Nanobody design against a Hyphomicrobium primase-like DNA-binding domain

The target is a primase-like DNA-binding domain-containing protein from Hyphomicrobium, and the sequence here may represent just one domain of it. The site is mostly helical, with some strand and loop residues contributing.

Target sequence: MGDKVEELGWQVATFAADRLHPDEYSCVGSSAVWEAYLAWCRERHAVPLAFAVFHNEFEKVAEAVGMKRRQVGAHVNYDGVRVESTVTA

Starting nanobody (VHH): QVQLVESGGGLVQAGGSLRLSCAASGYTSSISLIGWFRQAPGKEREGVAAMIDRLDTSLYADSVKGRFTISRDKGKNTVYLQMDSLKPEDTATYYCAANGPGGYKPEQYHWGQGTQVTVSS

Predicted structure:
């Protein structure tokens, strides 16, 4: 049962491909990323991953993209990226 | 439609190397994520490595990080998986997989037929 998270990690990679944009003048907080992910899931009528699972998989994407991660109290911010919400029309 | 054809599998001794290829054809402009899964007998299929073209980014499962490298041939629709320092635990059927924007579950992916990798001790 330990490999179900790895398959779902492709879901997070797809979310990132759909919604993340490199932008050196932007930053985005972990809560805004989570909200964008939930919206992405709603568009697909998909059950979202638990927050902790999503966060762990998203951290792998953030590291690979080279986002600069900053801990700000209880929150994490990511520099050099913006996240597109589902409202694009 | 998108078709994926894998090649390059085989039998190799532990510590050895193999290079897998995945040739993509059809509506390849619809691909946002392409990469590799593997499945050993009696186990669930697992993601190995992925490439996100729009972000110029490669992702790896922890079990292969530092040993496997995903890459692509610019100007061609071919993705490679370079597998170094192979271990018997890497023995599996390796599948190329791809999906477009919004693909969220395996039933929505395009899959190759698979290529066998066997690593002997």

Every structure and binding outcome described here comes from computation rather than experiment. Residues are numbered sequentially along each chain, not by an antibody scheme.

In the starting model, binder residues Leu33, Phe37, Ala50 and Tyr109 gather around target Trp10. CDR2 lies across the target from Ala13 to Pro22 and against Val61, Ala64 and Val65, while Tyr104 in CDR3 meets target Gln11, Trp40, Arg44 and Ala46. Each mutant is built on, and compared with, the best design so far, called the parent sequence.

The first mutant carries Y109E in CDR3, replacing a tyrosine that rests against target Trp10. Predicted binding is about the same, and the edit is not kept. The glutamate finds no stable partner, and binder Gly103 loses its backbone hydrogen bond to target Thr14. The tyrosine ring appears dispensable in this setting.

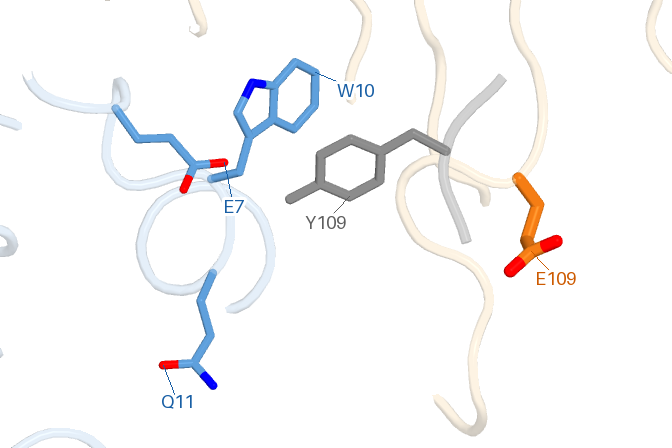
Y109E near target Glu7, Trp10 and Gln11, with the old side chain gray, the new one orange and target residues blue. Throughout, dashed lines are the polar contacts of just the one model drawn; the text goes by what most predictions agree on, which may be fewer bonds.

P101M replaces a CDR3 proline that only grazes target Asp18. The mutant is expected to bind much like the parent sequence, which stays. Methionine makes no lasting contact, so its extra length probably goes unused, and the same Gly103 hydrogen bond disappears.

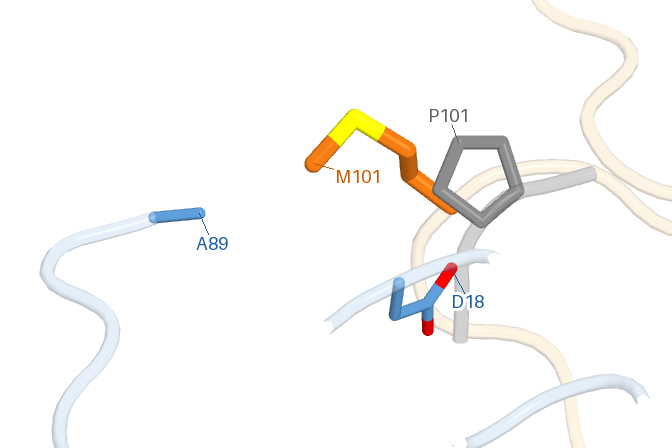
P101M with target Asp18 and Ala89.

In CDR1, S32R changes a serine in light contact with target Ala17. Predicted affinity hardly moves, so serine stays. Arginine forms a salt bridge with target Asp18, while binder Gly103 again loses its bond to target Thr14. The two changes may cancel, or competition from water may leave the bridge worth little.

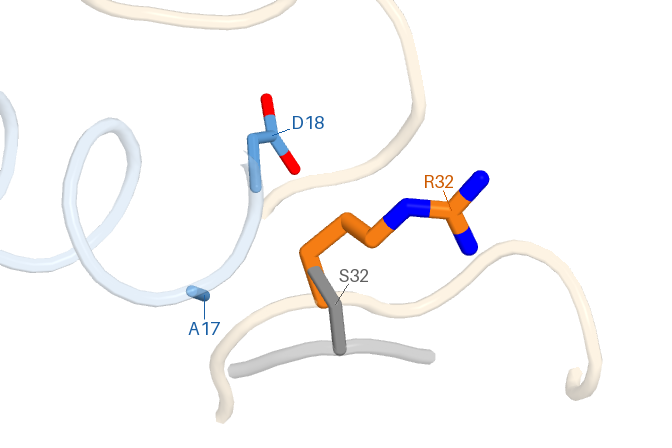
S32R with target Ala17 and Asp18.

D53V replaces a CDR2 aspartate that has no consistent contact with the target. This mutant is predicted to bind more tightly and becomes the parent sequence. Valine has no consistent contact either, so the contacts do not explain the gain. An indirect effect on the loop, between binder Ile52 and Arg54, is one possibility.

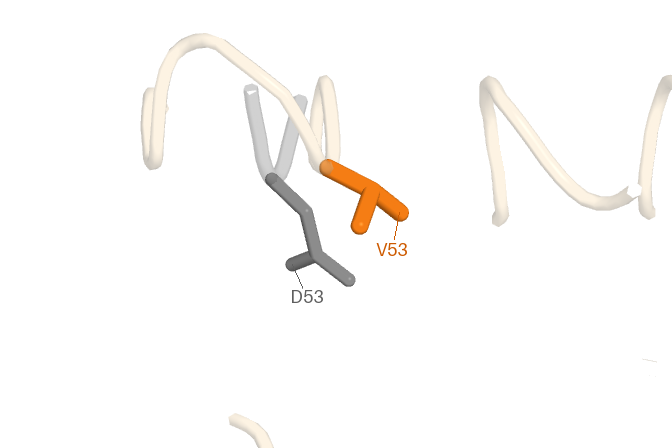
D53V, with no target residue near enough to be drawn.

G35E adds a side chain at a CDR1 glycine that just reaches target Trp10. The result is expected to be a weaker binder and is set aside. Glutamate lies against Trp10, but binder Leu33 loses that ring, and binder Ile52 and Leu55 lose target Ala13 and Ala16, respectively. Some contacts appear elsewhere, yet placing a charge in a nonpolar cluster plausibly costs more than they return.

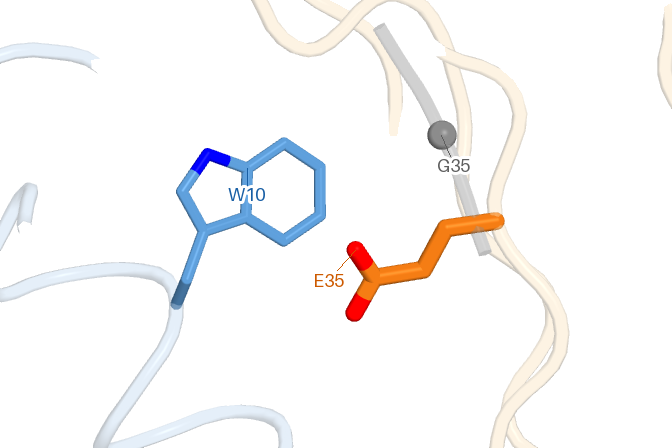
G35E beside target Trp10.

The next mutant combines S32A, at the serine that skims target Ala17, with L59E, at a CDR2 leucine resting on target Val61. It is predicted to bind far more weakly, and neither edit is kept. No reliable bound arrangement emerges, so there are no new contacts to interpret. A carboxylate facing a nonpolar patch is a reasonable suspect, but the two edits cannot be separated.

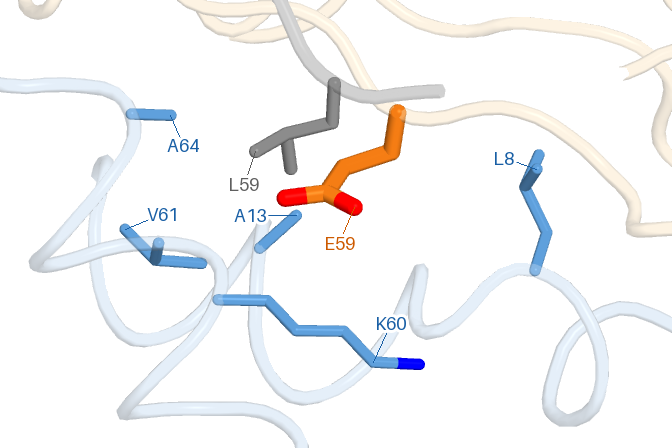
L59E with target Leu8, Ala13, Lys60, Val61 and Ala64.

N99S shortens a CDR3 asparagine that hydrogen-bonds to target Thr14. Modelled binding is essentially unchanged, and the parent sequence stands. Serine bonds to target Trp10 instead, and the framework gains contacts near the target's N-terminus, while binder Tyr104 and Pro106 lose target Arg44 and Glu7. This looks like an even trade.

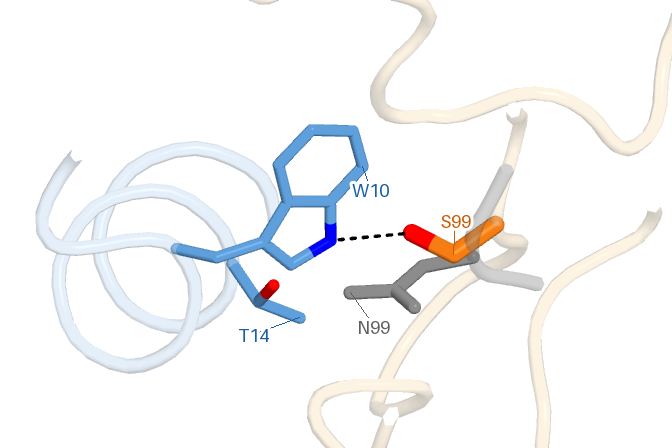
N99S with target Trp10 and Thr14.

R54M replaces the CDR2 arginine that hydrogen-bonds to target His21 and to the backbone of target Ala17 and Leu20. The mutant is predicted to bind more weakly, so arginine stays. Methionine holds no steady contact. Its side chain cannot donate hydrogen bonds, which probably matters where the target offers backbone carbonyls at the end of a helix.

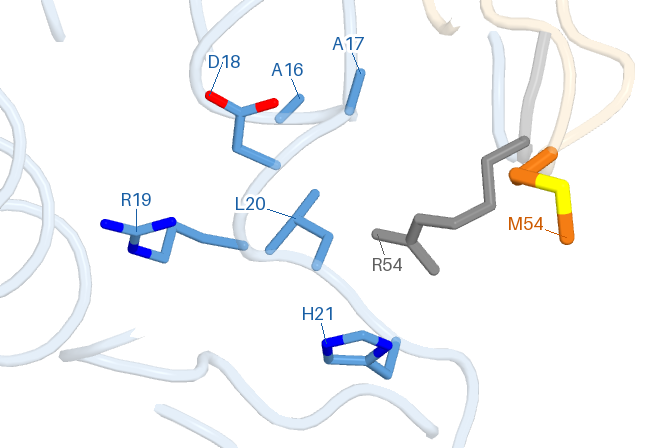
R54M with the target stretch from Ala16 to His21.

Y109D returns to the CDR3 tyrosine lying against target Trp10. A weaker binder is expected, and the edit is dropped. Aspartate scarcely reaches the ring, and CDR3 contacts with target Arg44 and Glu7 vanish, although binder Tyr104 picks up Trp10. Since glutamate was tolerated in the earlier parent sequence, neither charge nor loss of the aromatic ring is a full explanation. The shorter side chain or the changed background may matter.

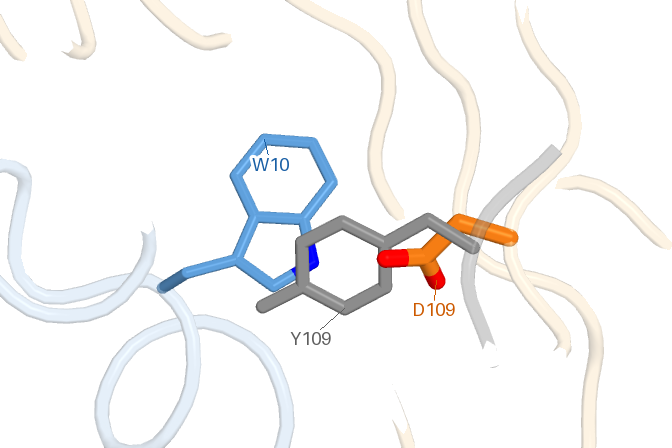
Y109D beside target Trp10.

G35Q puts glutamine at the CDR1 glycine on the edge of target Trp10. Predicted binding stays level, and glycine is retained. Glutamine touches the ring only lightly. Binder Leu33 loses Trp10, among other losses, while CDR2 gains contacts with target Pro22 and Val65. As glutamine and glutamate are similar in size, the comparison points to charge as the liability in G35E.

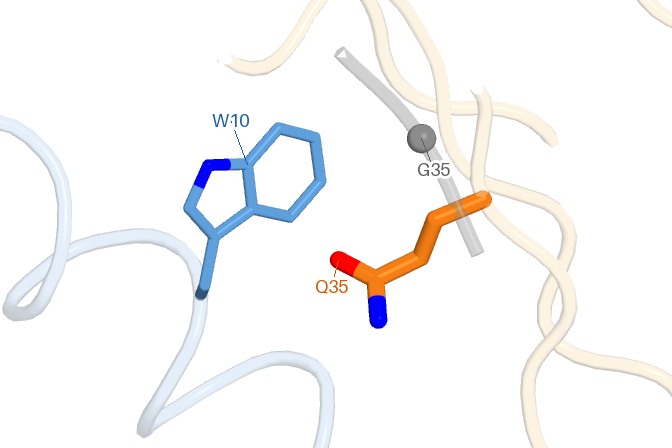
G35Q beside target Trp10.

L33I and L59Y come together, changing the CDR1 leucine against target Trp10 and Ala13 and the CDR2 leucine against target Val61. The pair is predicted to bind more weakly and is not adopted. Isoleucine keeps both partners and adds target Thr14. Tyrosine leaves Val61 to meet Ala13 and hydrogen-bond to the backbone of target Gly9. Losing Val61 may outweigh these additions, though either edit could be responsible.

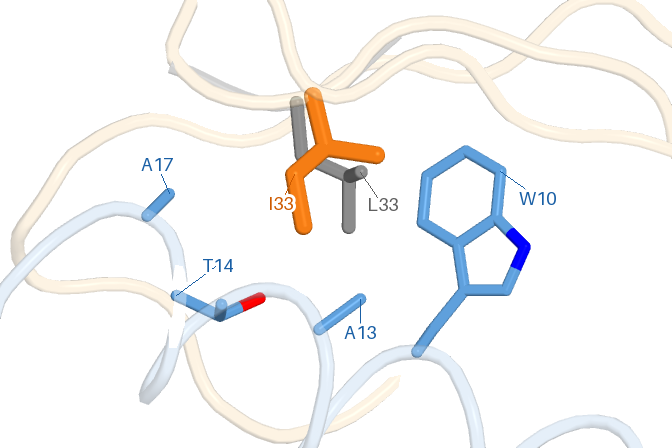
L33I with target Trp10, Ala13, Thr14 and Ala17.

G103P changes a CDR3 glycine that, in the current parent sequence, only brushes target Thr14. Expected affinity is much the same, so the edit is left behind. Proline meets target His45 while neighbouring binder Tyr104 loses target Arg44, apparently exchanging one peripheral contact for another.

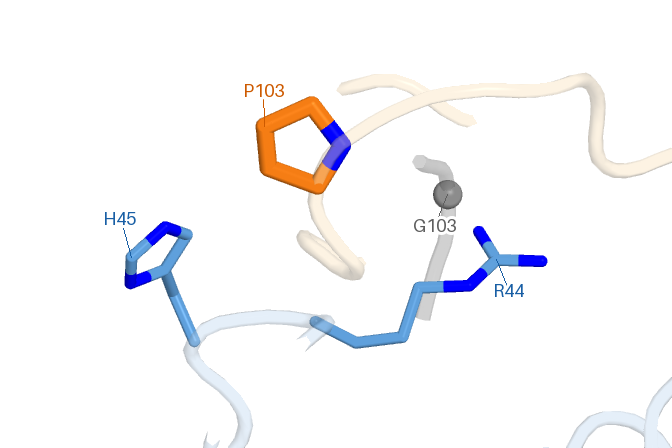
G103P with target Arg44 and His45, the old binder laid onto the new pose.

L33W enlarges the CDR1 leucine that sits against target Trp10 and Ala13. This mutant is expected to be a weaker binder, and leucine remains. Tryptophan keeps those partners and both touches and hydrogen-bonds to target Thr14, so the contacts alone do not explain the decline. The large ring may be hard to accommodate without strain.

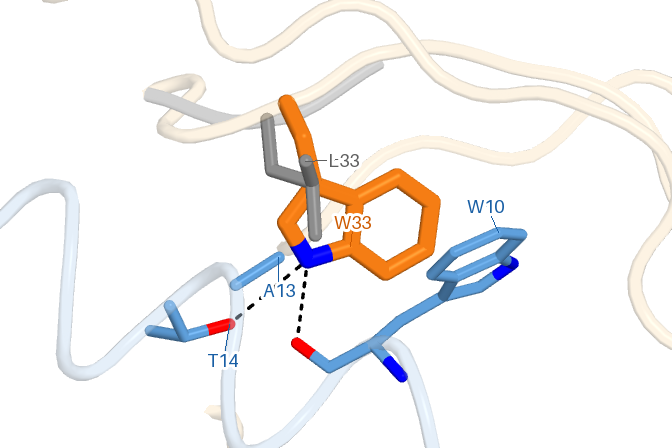
L33W with target Trp10, Ala13 and Thr14.

T57M changes a CDR2 threonine lying on target Ala64 and Val65, and A97L accompanies it at a CDR3 alanine in slight contact with target Trp10. Predicted binding is weaker, and both are discarded. Methionine adds target Val61 and leucine settles against Trp10, but contacts with target Ala16 and Trp40 are lost, and binder Glu46 comes near the like-charged target Glu7. Added bulk at either position may disturb the wider fit.

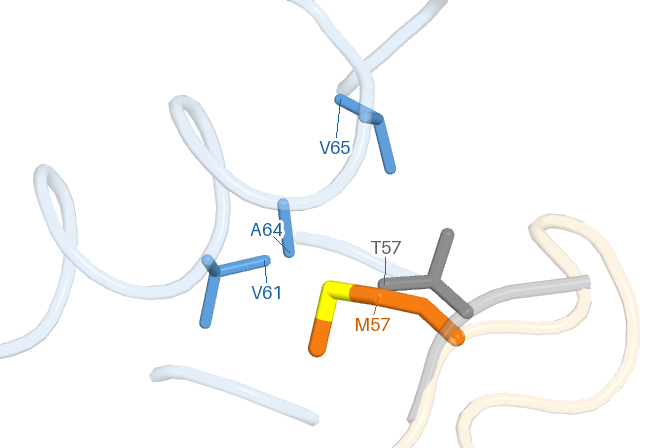
T57M with target Val61, Ala64 and Val65.

L55F replaces a CDR2 leucine touching target Ala16 and Pro22, while Y109N replaces the CDR3 tyrosine on target Trp10. The mutant is expected to be a stronger binder, and both edits enter the parent sequence. The pose shifts. Phenylalanine spreads over target Leu20, His21, Pro22 and Val65, and asparagine stays against Trp10 and hydrogen-bonds to it. Binder Thr57 gains a bond to the backbone of target Ala64, although binder Glu46 again approaches target Glu7. Fuller coverage of a largely nonpolar patch and a neutral partner for the indole could both help, but neither edit is tested alone.

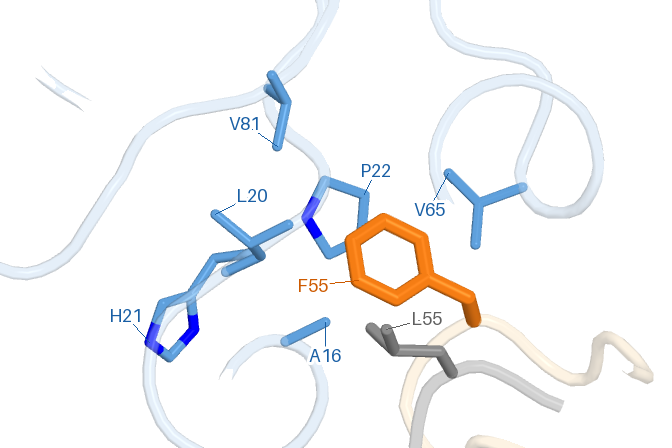
L55F with target Ala16, Leu20, His21, Pro22, Val65 and Val81.

T57A trims the CDR2 threonine that now bonds to the backbone of target Ala64 while lying against that residue and Val65. Tighter binding is predicted, and the edit is carried forward. Alanine gives up the hydrogen bond but keeps both nonpolar contacts, and binder Leu59 now also reaches Ala64. A smaller side chain probably lets CDR2 sit more snugly against this helix, with no hydroxyl to strip of water.

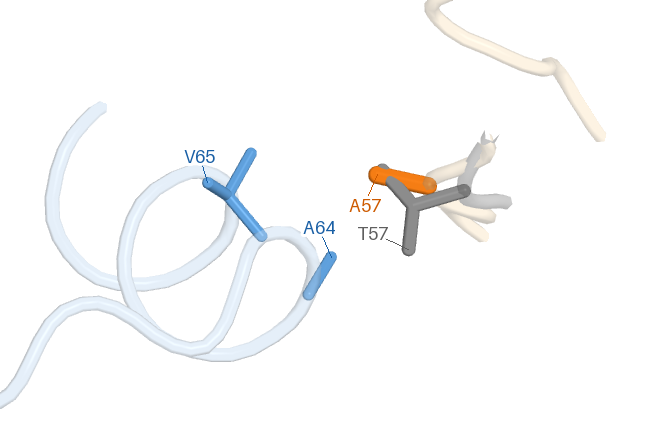
T57A with target Ala64 and Val65.

S58W and L59K change adjacent CDR2 residues, a serine that skims target Ala64 and the leucine covering target Val61 and Ala64. This mutant is expected to be a far weaker binder, so the parent sequence holds. Tryptophan makes only marginal contact, and lysine keeps Val61 but loses Ala64. Binder Ala57 also loses Ala64, and binder Ala50 loses target Trp10. Bulk, charge or both may lift this segment off the target.

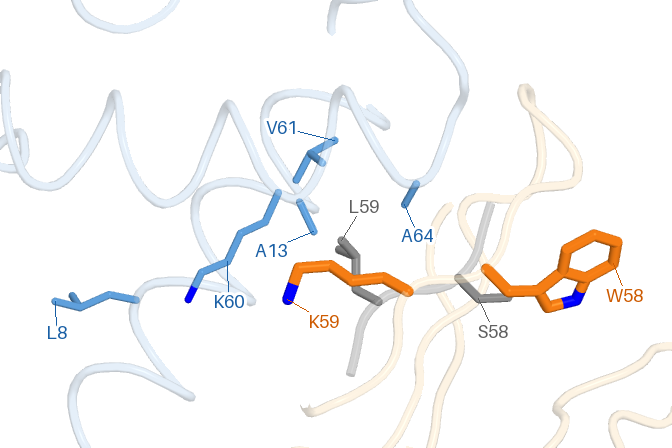
L59K and S58W with target Leu8, Ala13, Lys60, Val61 and Ala64.

R54K alters the arginine that bonds to the backbone of target Ala17 and Leu20 and lies along His21 and Pro22. With it comes F55I, at the phenylalanine covering target Leu20 to Pro22, Val65 and now Val81. The mutant is predicted to bind far more weakly and is not kept. Lysine only brushes Ala17 and His21, and isoleucine retains just Val65. Preserving charge and hydrophobicity seems insufficient, perhaps because this site suits the flat shapes of guanidinium and phenyl groups. Each edit's share is unknown.

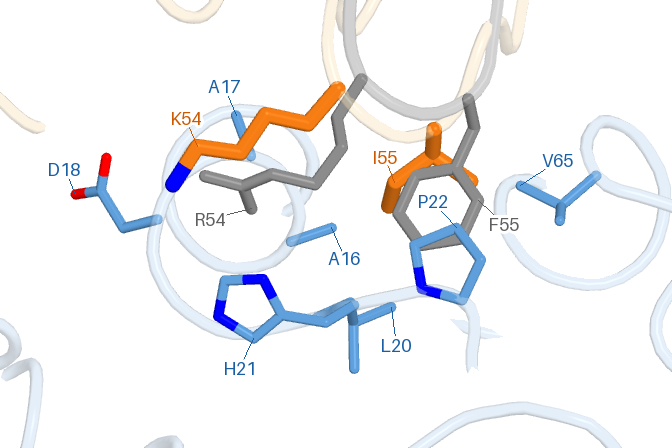
F55I and R54K with target residues including Ala17, Leu20, His21, Pro22 and Val65.

I52P replaces a CDR2 isoleucine in contact with target Ala17. Weaker binding is predicted, and isoleucine stays. Proline still meets Ala17, and CDR1 gains contacts there and at target Asp18, but binder Ala57 and Pro106 lose target Ala64 and Trp10. Proline's constrained backbone and missing amide hydrogen may distort the start of CDR2.

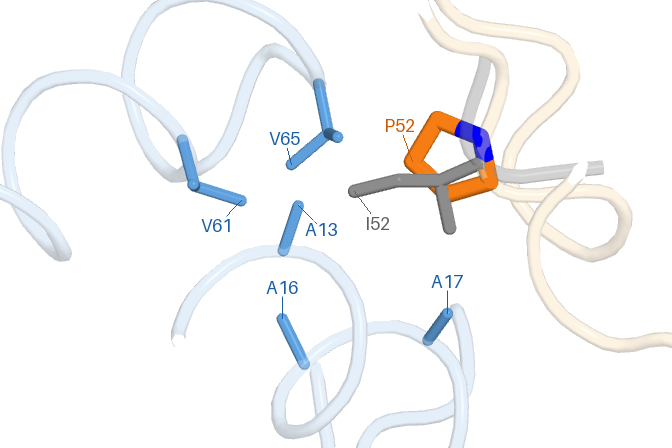
I52P with target Ala13, Ala16, Ala17, Val61 and Val65.

The best design overall carries D53V, L55F, T57A and Y109N. It is predicted to bind far more tightly than the starting nanobody, and its interface is modelled with confidence.

Final sequence: QVQLVESGGGLVQAGGSLRLSCAASGYTSSISLIGWFRQAPGKEREGVAAMIVRFDASLYADSVKGRFTISRDKGKNTVYLQMDSLKPEDTATYYCAANGPGGYKPEQNHWGQGTQVTVSS

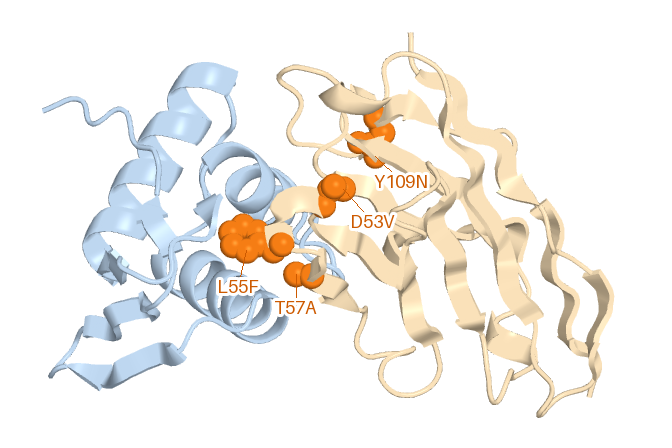
The whole final complex, with the target pale blue, the binder pale orange and side chains that differ from the start as orange spheres.

The predictions favor a binder whose CDR2 fits closely against the target. That means arginine at binder position 54 to bond with the backbone of target Ala17 and Leu20, phenylalanine at 55 to cover the patch around target Pro22 and Val65, a small alanine at 57 against target Ala64 and Val65, and leucine at 59 over target Val61 and Ala64. The evidence for positions 55 and 59 comes only from paired edits. Valine is preferred to aspartate at binder position 53, for reasons the contacts do not reveal.

Around target Trp10, the favored setting is uncharged and mostly nonpolar, made of binder Leu33, Phe37, Ala50 and Pro106, with Asn109 supplying a hydrogen bond. Binder Tyr104 covers target Gln11, Trp40, Arg44 and Ala46, though no edit tests it. Also untested are the salt bridge from binder Glu44 to target Lys4 and the possible repulsion between binder Glu46 and target Glu7.

The predictions argue against glutamate at binder position 35, aspartate at 109, tryptophan at 33, proline at 52 and replacing Arg54, and, less certainly, against a charge at 59. Single edits at binder positions 32, 99, 101 and 103 make little predicted difference. On this surface, an extra hydrogen bond or salt bridge appears to count for less than preserving the close fit of the surrounding residues.